Designing a minibinder against a Streptomyces oxidoreductase

An asparagine stands among the branched, hydrophobic residues of one strand in our target, an SDR family NAD(P)-dependent oxidoreductase from Streptomyces. That strand and the helices around it form the site for an 82-residue minibinder. All structures and changes in binding described here come from computation, with nothing measured.

Target sequence: MCRPLHRCDHRPQPRIVNVGSAATRIANPVQIGYTVSKAALAALGPSLANELGRRGITVNTVEPGVVQTDLIGDYATVPEAVAALESITALGRMGQPEDVADVVGFLAGPQGRWVTGQTIDVSGGTYLGPLIPE

Starting binder sequence: SDDDPNEIKVLVTELDLDDDGNVVIIKYVVIVDSKGVTIFPQVVRVPAGEFTVDVLLNSKLDALENPENVDEDAPDPPAFLQ

Folding the sequences together gives this model.
Amino acid sequence: MCRPLHRCDHRPQPRIVNVGSAATRIANPVQIGYTVSKAALAALGPSLANELGRRGITVNTVEPGVVQTDLIGDYATVPEAVAALESITALGRMGQPEDVADVVGFLAGPQGRWVTGQTIDVSGGTYLGPLIPE
Amino acid sequence: SDDDPNEIKVLVTELDLDDDGNVVIIKYVVIVDSKGVTIFPQVVRVPAGEFTVDVLLNSKLDALENPENVDEDAPDPPAFLQ
Repeated sequence: MCRPLHRCDHRPQPRIVNVGSAATRIANPVQIGYTVSKAALAALGPSLANELGRRGITVNTVEPGVVQTDLIGDYATVPEAVAALESITALGRMGQPEDVADVVGFLAGPQGRWVTGQTIDVSGGTYLGPLIPE
Repeated sequence: SDDDPNEIKVLVTELDLDDDGNVVIIKYVVIVDSKGVTIFPQVVRVPAGEFTVDVLLNSKLDALENPENVDEDAPDPPAFLQ
């Protein structure tokens, strides 16, 4: 219960953003354990959103693709791997941390207040289906 | 300093499986305020046979209520949380 006036005004509502992976949409048998854990996280999102919605807490999942970071190193610096990734990505480039951060920021900020229980692919459209060669 | 009405608090979580059959609940409480961005990493390992929605929910609420209980074993935060 709020004390008069000041404590009621100090209430940024926390948000929950699960970090899934676009790999859950890609049938890659080599990473079954990773894929199962990421799929479970996304599948539980709506249940948690229902549980926490009365408290004003949103629960959403972002599913990044491959993102270029200082820590990825070996994979991100192999030109053949980068070209292959870009060839199956609808937006045609490797993701950057800012590409994911902006979506997380939207979900965490005031504009995301009415979005809950959702899973948002933030992969630039990686492997949406067969690409037709030009 | 003590009361920032523009503070944004978000719990960013990941879920993983380790080689011992545990569900690894990775949690980052991210606080964005006038001082910048502060990240409090935590990690909990739960045997897969004991993992439930309630365990996951309670773990997330605990992180939100106790952000400063940082775990040294927690993975480094993803770059996009910078």

The binder's first strand pairs with target residues Arg15 to Val19 through backbone hydrogen bonds, and binder Thr13 and Lys60 both hydrogen bond to the asparagine, target Asn18. The binder's first helix lies across target Leu44, Leu48 and Leu52, while binder Phe80 rests among target Val19, Pro97, Val100, Ala101 and Val104. Each variant edits the current lead, which at first is the starting design.

The predicted outcome of Leu11Arg/Leu17Gln is a large loss of binding. Binder Leu11 had paired with the target strand and leaned against its Ile16, while binder Leu17 only grazed target Gly33 and Ser37. The variant cannot be placed reliably, so its contacts are unknown. A charge beside Ile16 is a plausible cause, though the edits are not separated.

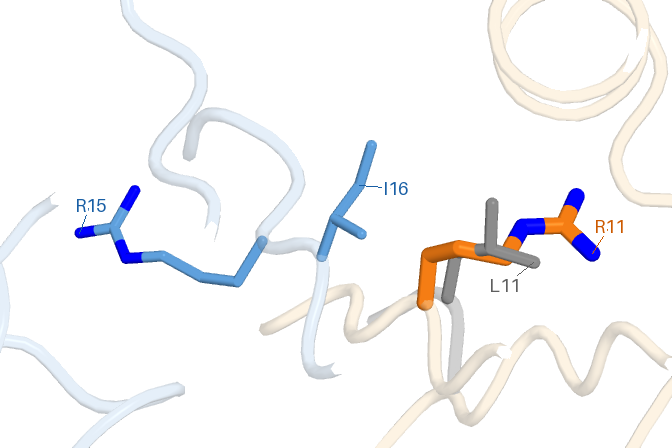
Leu11Arg near target Arg15 and Ile16, with the old side chain gray, the new one orange and target residues blue. Each close-up shows one of several predicted models, with close polar atoms joined by dashes; the description keeps to bonds found in a majority of the models.

Against the current lead, Lys9Glu/Ala79Gly is predicted to be weaker. Binder Glu9 keeps the backbone pairing with target Arg15 and adds contact with Pro14. In the binder's terminal loop, Gly79 hardly reaches target Thr69 and Pro97, which alanine had touched. The missing methyl group may matter, although contacts also lapse along the binder's strand and helix.

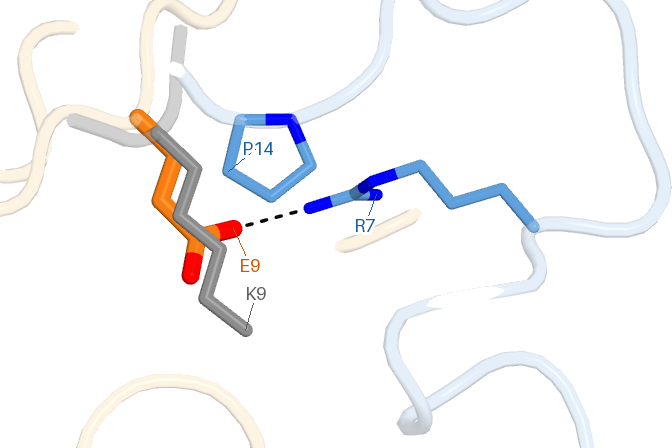
Lys9Glu with target Arg7 and Pro14.

By the model's reckoning, Phe51Tyr/Leu64Val is a far weaker binder than the current lead. Binder Phe51, in a loop, had touched target Leu44, and the helical Leu64 had covered target Pro14 and Ile16. No dependable complex emerges. Either a hydroxyl in nonpolar surroundings or the shorter, less helix-friendly valine could be responsible.

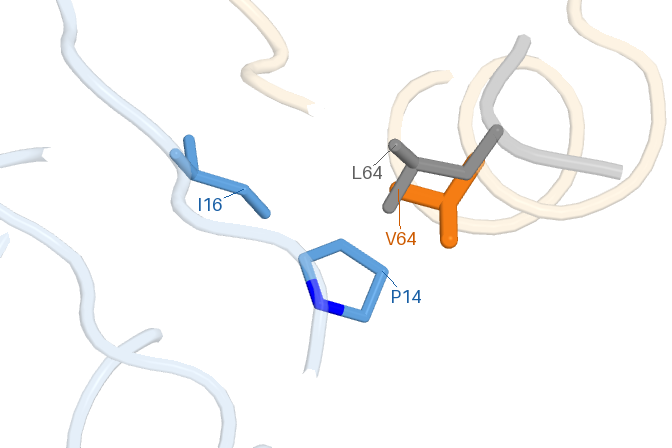
Leu64Val with target Pro14 and Ile16.

Lys9Met/Thr13Val is expected to impair binding. Both binder strand positions keep their backbone pairing, and Met9 touches target Pro14, but Val13 lacks the hydroxyl that bonded to target Asn18. Binder Leu61 also leaves target Leu52, and binder Leu64 leaves target Ile16. The same happened in the Lys9Glu variant, hinting that replacing Lys9 may shift the fit.

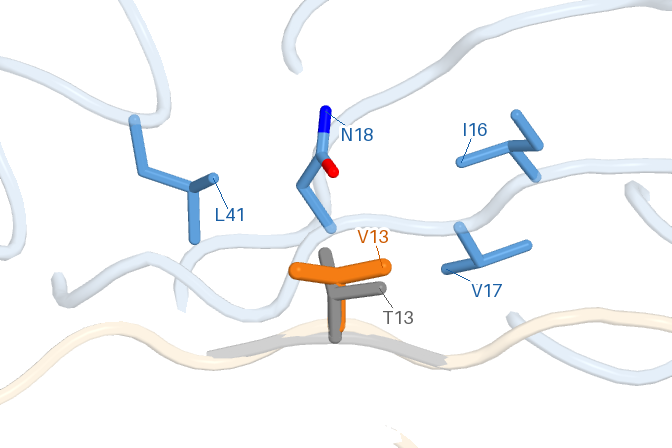
Thr13Val with target Ile16, Val17, Asn18 and Leu41.

In the calculations, Ala79Tyr/Phe80Ile is predicted to weaken binding. Binder Tyr79 spreads over target Pro64, Val67, Pro97 and Val100, but Ile80 retains only Val100 and Val104 from the phenylalanine's pocket. Extra contact next door apparently cannot replace a ring that fills this hydrophobic hollow.

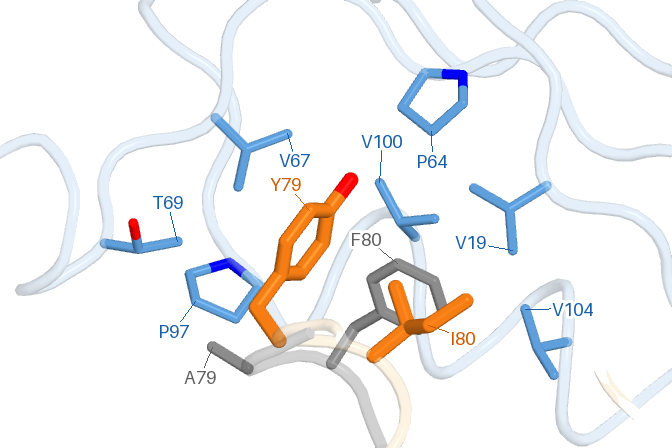
Ala79Tyr/Phe80Ile with target Val19, Pro64, Val67, Thr69, Pro97, Val100 and Val104.

The Leu15Ile/Leu57Glu variant underperforms the current lead in predicted binding. Binder Ile15 still touches target Leu41, but loses the backbone hydrogen bond to target Ser37. On the binder helix, Glu57 gives up leucine's contact with target Leu52 and puts a negative charge near target Glu51. Repulsion there is a likely contributor.

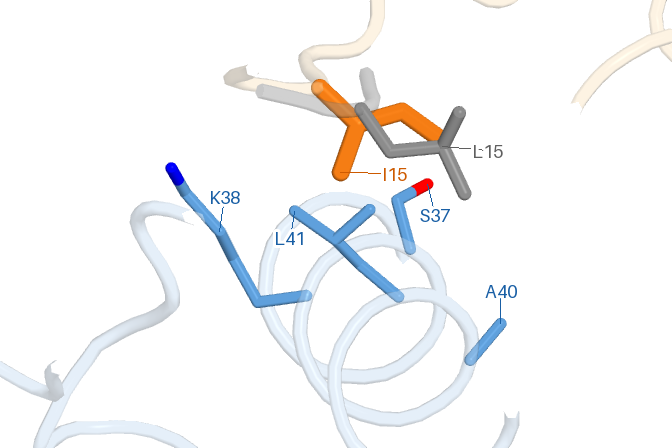
Leu15Ile with target Ser37, Lys38, Ala40 and Leu41.

The predicted outcome of Val32Thr/Val53Arg is a gain in binding. Position 32, on the binder's second strand, has no steady target contact with either side chain. On the helix, Val53 only brushed target Leu44 and Leu48, whereas Arg53 lies along Leu48, hydrogen bonds to the side chain and backbone of target Ser47, and forms a salt bridge with target Glu51. The contacts point to the arginine, although it is not tested alone. Both edits are carried forward.

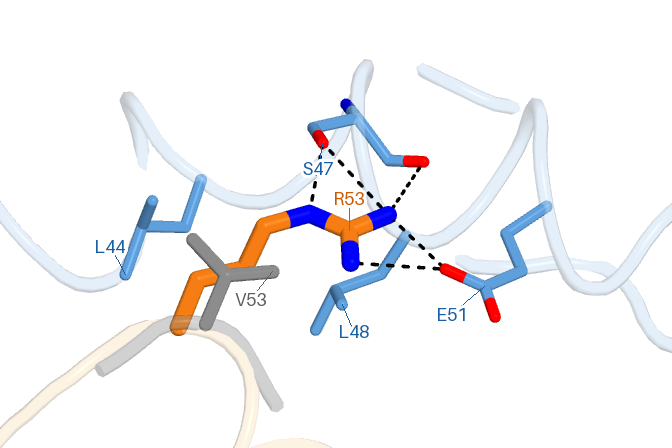
Val53Arg with target Leu44, Ser47, Leu48 and Glu51.

Set against the current lead, Thr13Tyr/Phe80Leu is predicted to be much weaker. The model finds no trustworthy arrangement for the pair. Binder Thr13 had sat within the strand pairing, where tyrosine may be too bulky, and leucine may underfill the pocket that held binder Phe80.

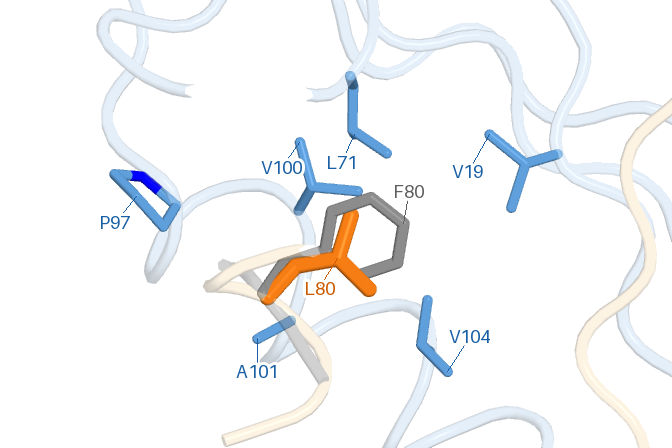
Phe80Leu with target Val19, Leu71, Pro97, Val100, Ala101 and Val104.

The model rates Asp2Trp/Glu14Ile a weaker binder than the current lead. Near the binder's N terminus, tryptophan skims target Arg11 just as aspartate did. On the strand, Ile14 touches target Val19 just as glutamate did. These contacts do not explain the loss, though both edits remove negative charge near basic target residues.

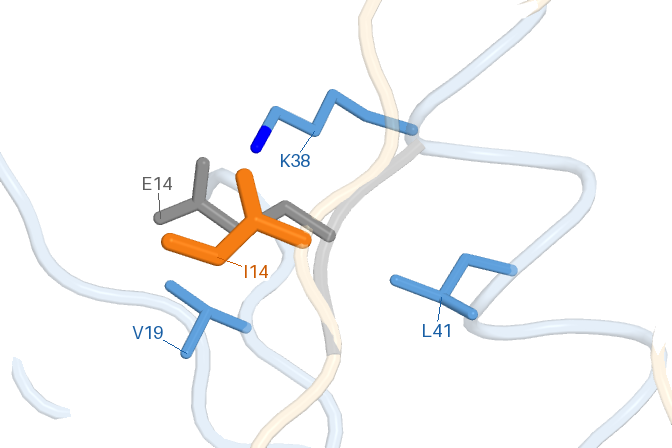
Glu14Ile with target Val19, Lys38 and Leu41.

Ile8Arg/Thr13Val is predicted to improve binding. Binder Ile8 had only marginal contact with target Ala108, while Arg8 settles against Pro12 in a target loop. Binder Val13 preserves the backbone bonds to target Val17 and Val19, and its branched shape suits a strand. Thr13Val also appeared in a losing variant, so its effect may depend on context, or Arg8 may supply the gain. Both edits join the current lead.

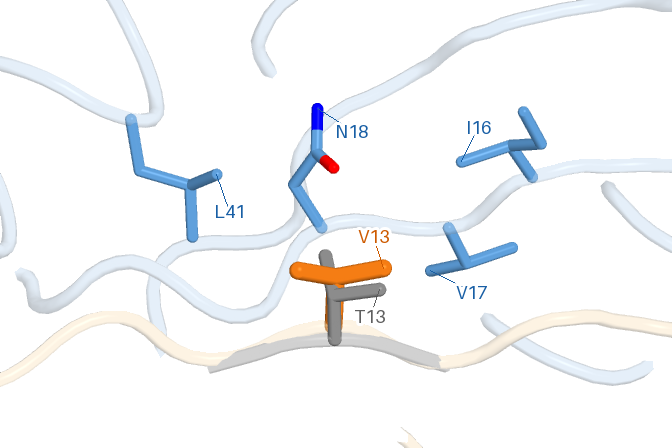
Thr13Val with target Ile16, Val17, Asn18 and Leu41.

Ala79Gly/Phe80Leu is computed to weaken binding. Binder Gly79 nearly loses touch with target Pro97, and binder Leu80 reaches only target Val100 and Ala101. As with isoleucine, a smaller aliphatic side chain covers less of the pocket than the ring does, though glycine may share the blame.

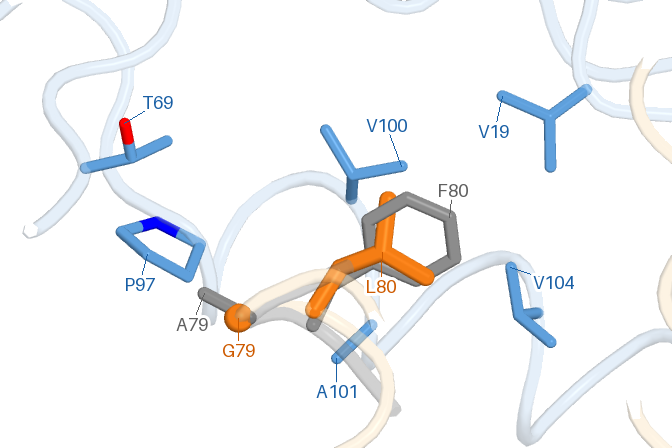
Ala79Gly/Phe80Leu with target Val19, Thr69, Pro97, Val100, Ala101 and Val104.

In predicted binding, Asp4Glu/Leu17Glu roughly parallels the current lead. Binder loop position 4 stays at the fringe of target Arg11. Binder Glu17 keeps leucine's contact with target Gly33 and adds a hydrogen bond to target Ser37, while binder Leu15 loses its own bond to that serine. The exchanges may simply cancel, and neither edit is kept.

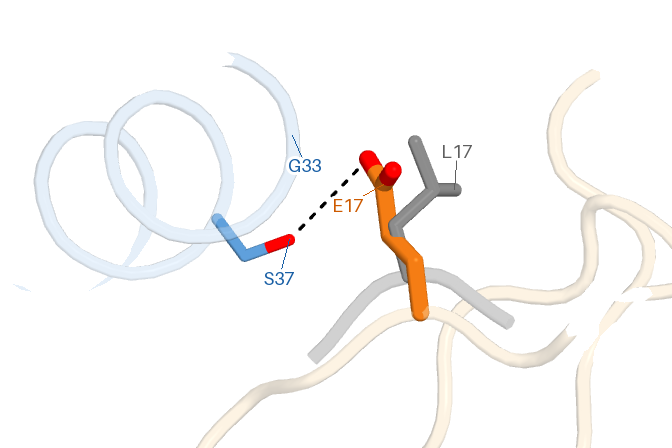
Leu17Glu with target Gly33 and Ser37.

The expected outcome of Val13Ile/Leu57Val is a large loss of binding. Binder Ile13 keeps the strand pairing and now presses against target Asn18. Binder Val57 retains target Leu48 but falls short of Leu52. Elsewhere on that helix, Arg53 loses its bond to the backbone of target Ser47, and Leu56 leaves target Leu44. Crowding at the strand, a loosened helix or both could account for this.

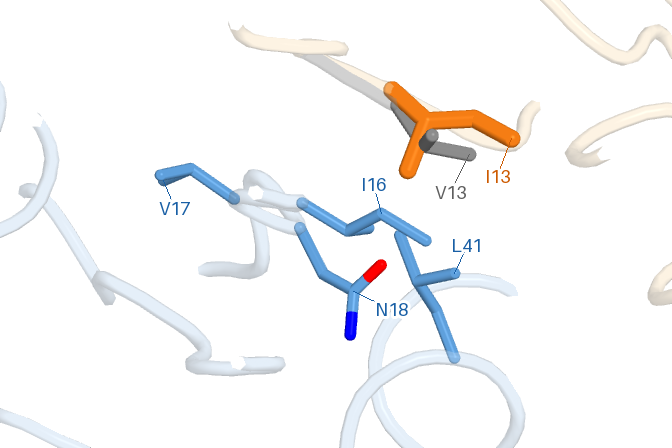
Val13Ile with target Ile16, Val17, Asn18 and Leu41.

Compared with the current lead, Val12Tyr/Arg53Tyr is predicted to be weaker. On the binder strand, Tyr12 reaches target Val17 and Val104, where valine made little contact. Binder Tyr53 hydrogen bonds to target Glu51 and the backbone of Ser47, but the salt bridge and the other bond to Ser47 are gone. A neutral donor seems an incomplete substitute for arginine.

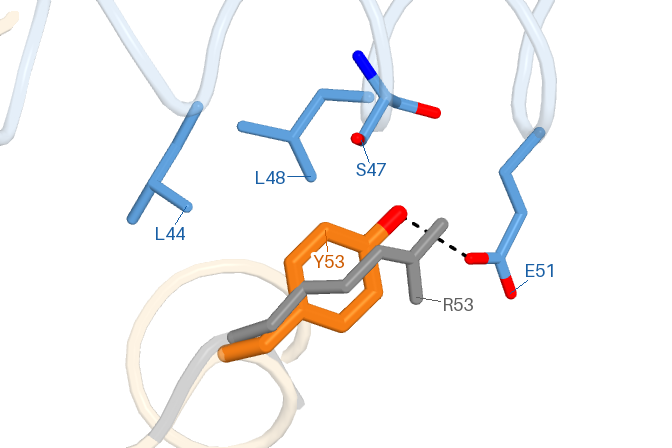
Arg53Tyr with target Leu44, Ser47, Leu48 and Glu51.

By the model's estimate, Val12Ala/Arg53Asn binds far more weakly than the current lead. Binder Ala12, like valine, scarcely meets the target strand. Binder Asn53 merely brushes target Leu44 and loses the whole network with target Ser47 and Glu51. Polarity alone appears insufficient here without reach and positive charge.

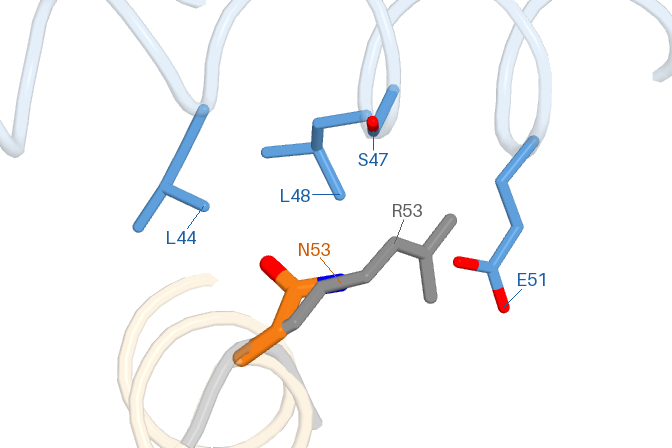
Arg53Asn with target Leu44, Ser47, Leu48 and Glu51.

Val10Leu/Lys60Met is expected to improve binding. In the current lead, binder Val10 touches only target Ala108, and the longer leucine adds target Arg15 and Val17. On the binder helix, Met60 keeps lysine's contacts with target Ile16 and Leu48 but gives up the hydrogen bond to Asn18. Removing a charge from these nonpolar surroundings may be worth more than that bond, though the credit cannot be divided. Both edits are carried forward.

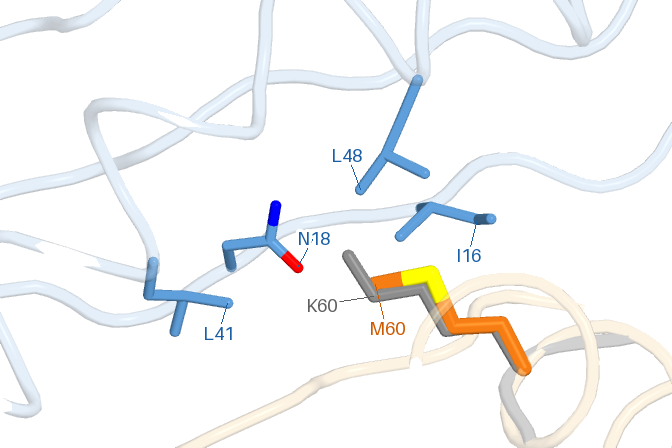
Lys60Met with target Ile16, Asn18, Leu41 and Leu48.

Val12Trp/Leu15Thr is predicted to weaken binding. Binder Trp12 extends across target Val17, Val19, Val62 and Val104, and binder Thr15 adds hydrogen bonds to target Ser37 while still touching Leu41. Binder Phe80, however, loses target Val104. Tryptophan may compete with it for room, or threonine may cover Leu41 less well. More contacts need not mean a better fit.

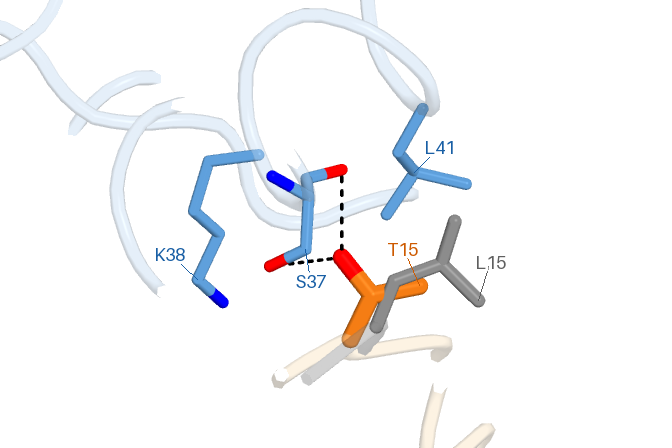
Leu15Thr with target Ser37, Lys38 and Leu41.

The best design overall carries Ile8Arg/Val10Leu/Thr13Val/Val32Thr/Val53Arg/Lys60Met. It is predicted to bind far better than the starting design, and its interface is modelled with confidence.

Final binder sequence: SDDDPNERKLLVVELDLDDDGNVVIIKYVVITDSKGVTIFPQVVRVPAGEFTRDVLLNSMLDALENPENVDEDAPDPPAFLQ

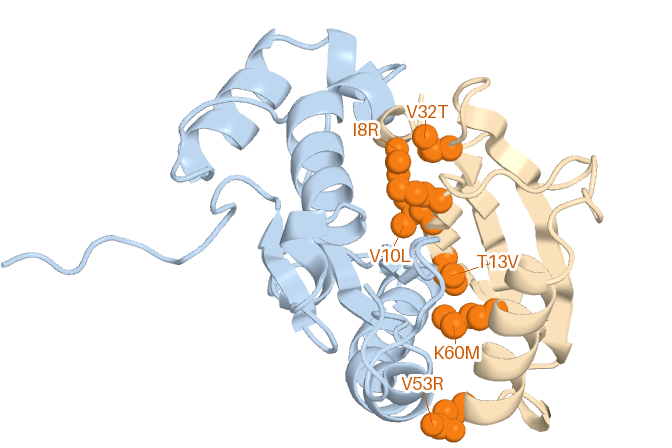
The whole final complex, with the target pale blue, the binder pale orange and side chains that differ from the start shown as orange spheres.

For this target, the predictions favor a binder strand that pairs with target Arg15, Val17 and Val19 through binder positions 9, 11 and 13. The preferred strand has leucines at 10, 11 and 15, compact valines at 12 and 13, and Arg8 against target Pro12. Hydrogen bonds to the side chain of target Asn18 appear dispensable.

On and beside the binder helix, they favor hydrophobic Phe51, Leu56, Leu57, Met60 and Leu64 over the target's leucines, Ile16 and Pro14, together with a long, positively charged Arg53 reaching target Ser47 and Glu51. In the terminal loop, they favor Ala79 against target Pro97 and the ring of Phe80 in the neighboring pocket.

Because every edit came in a pair, the cautions are inferences. The predictions argue against a charge at binder position 11, large side chains at 12 or 13, a neutral residue at 53, an acidic or shortened one at 57, and trading the ring at 80 for a smaller aliphatic side chain.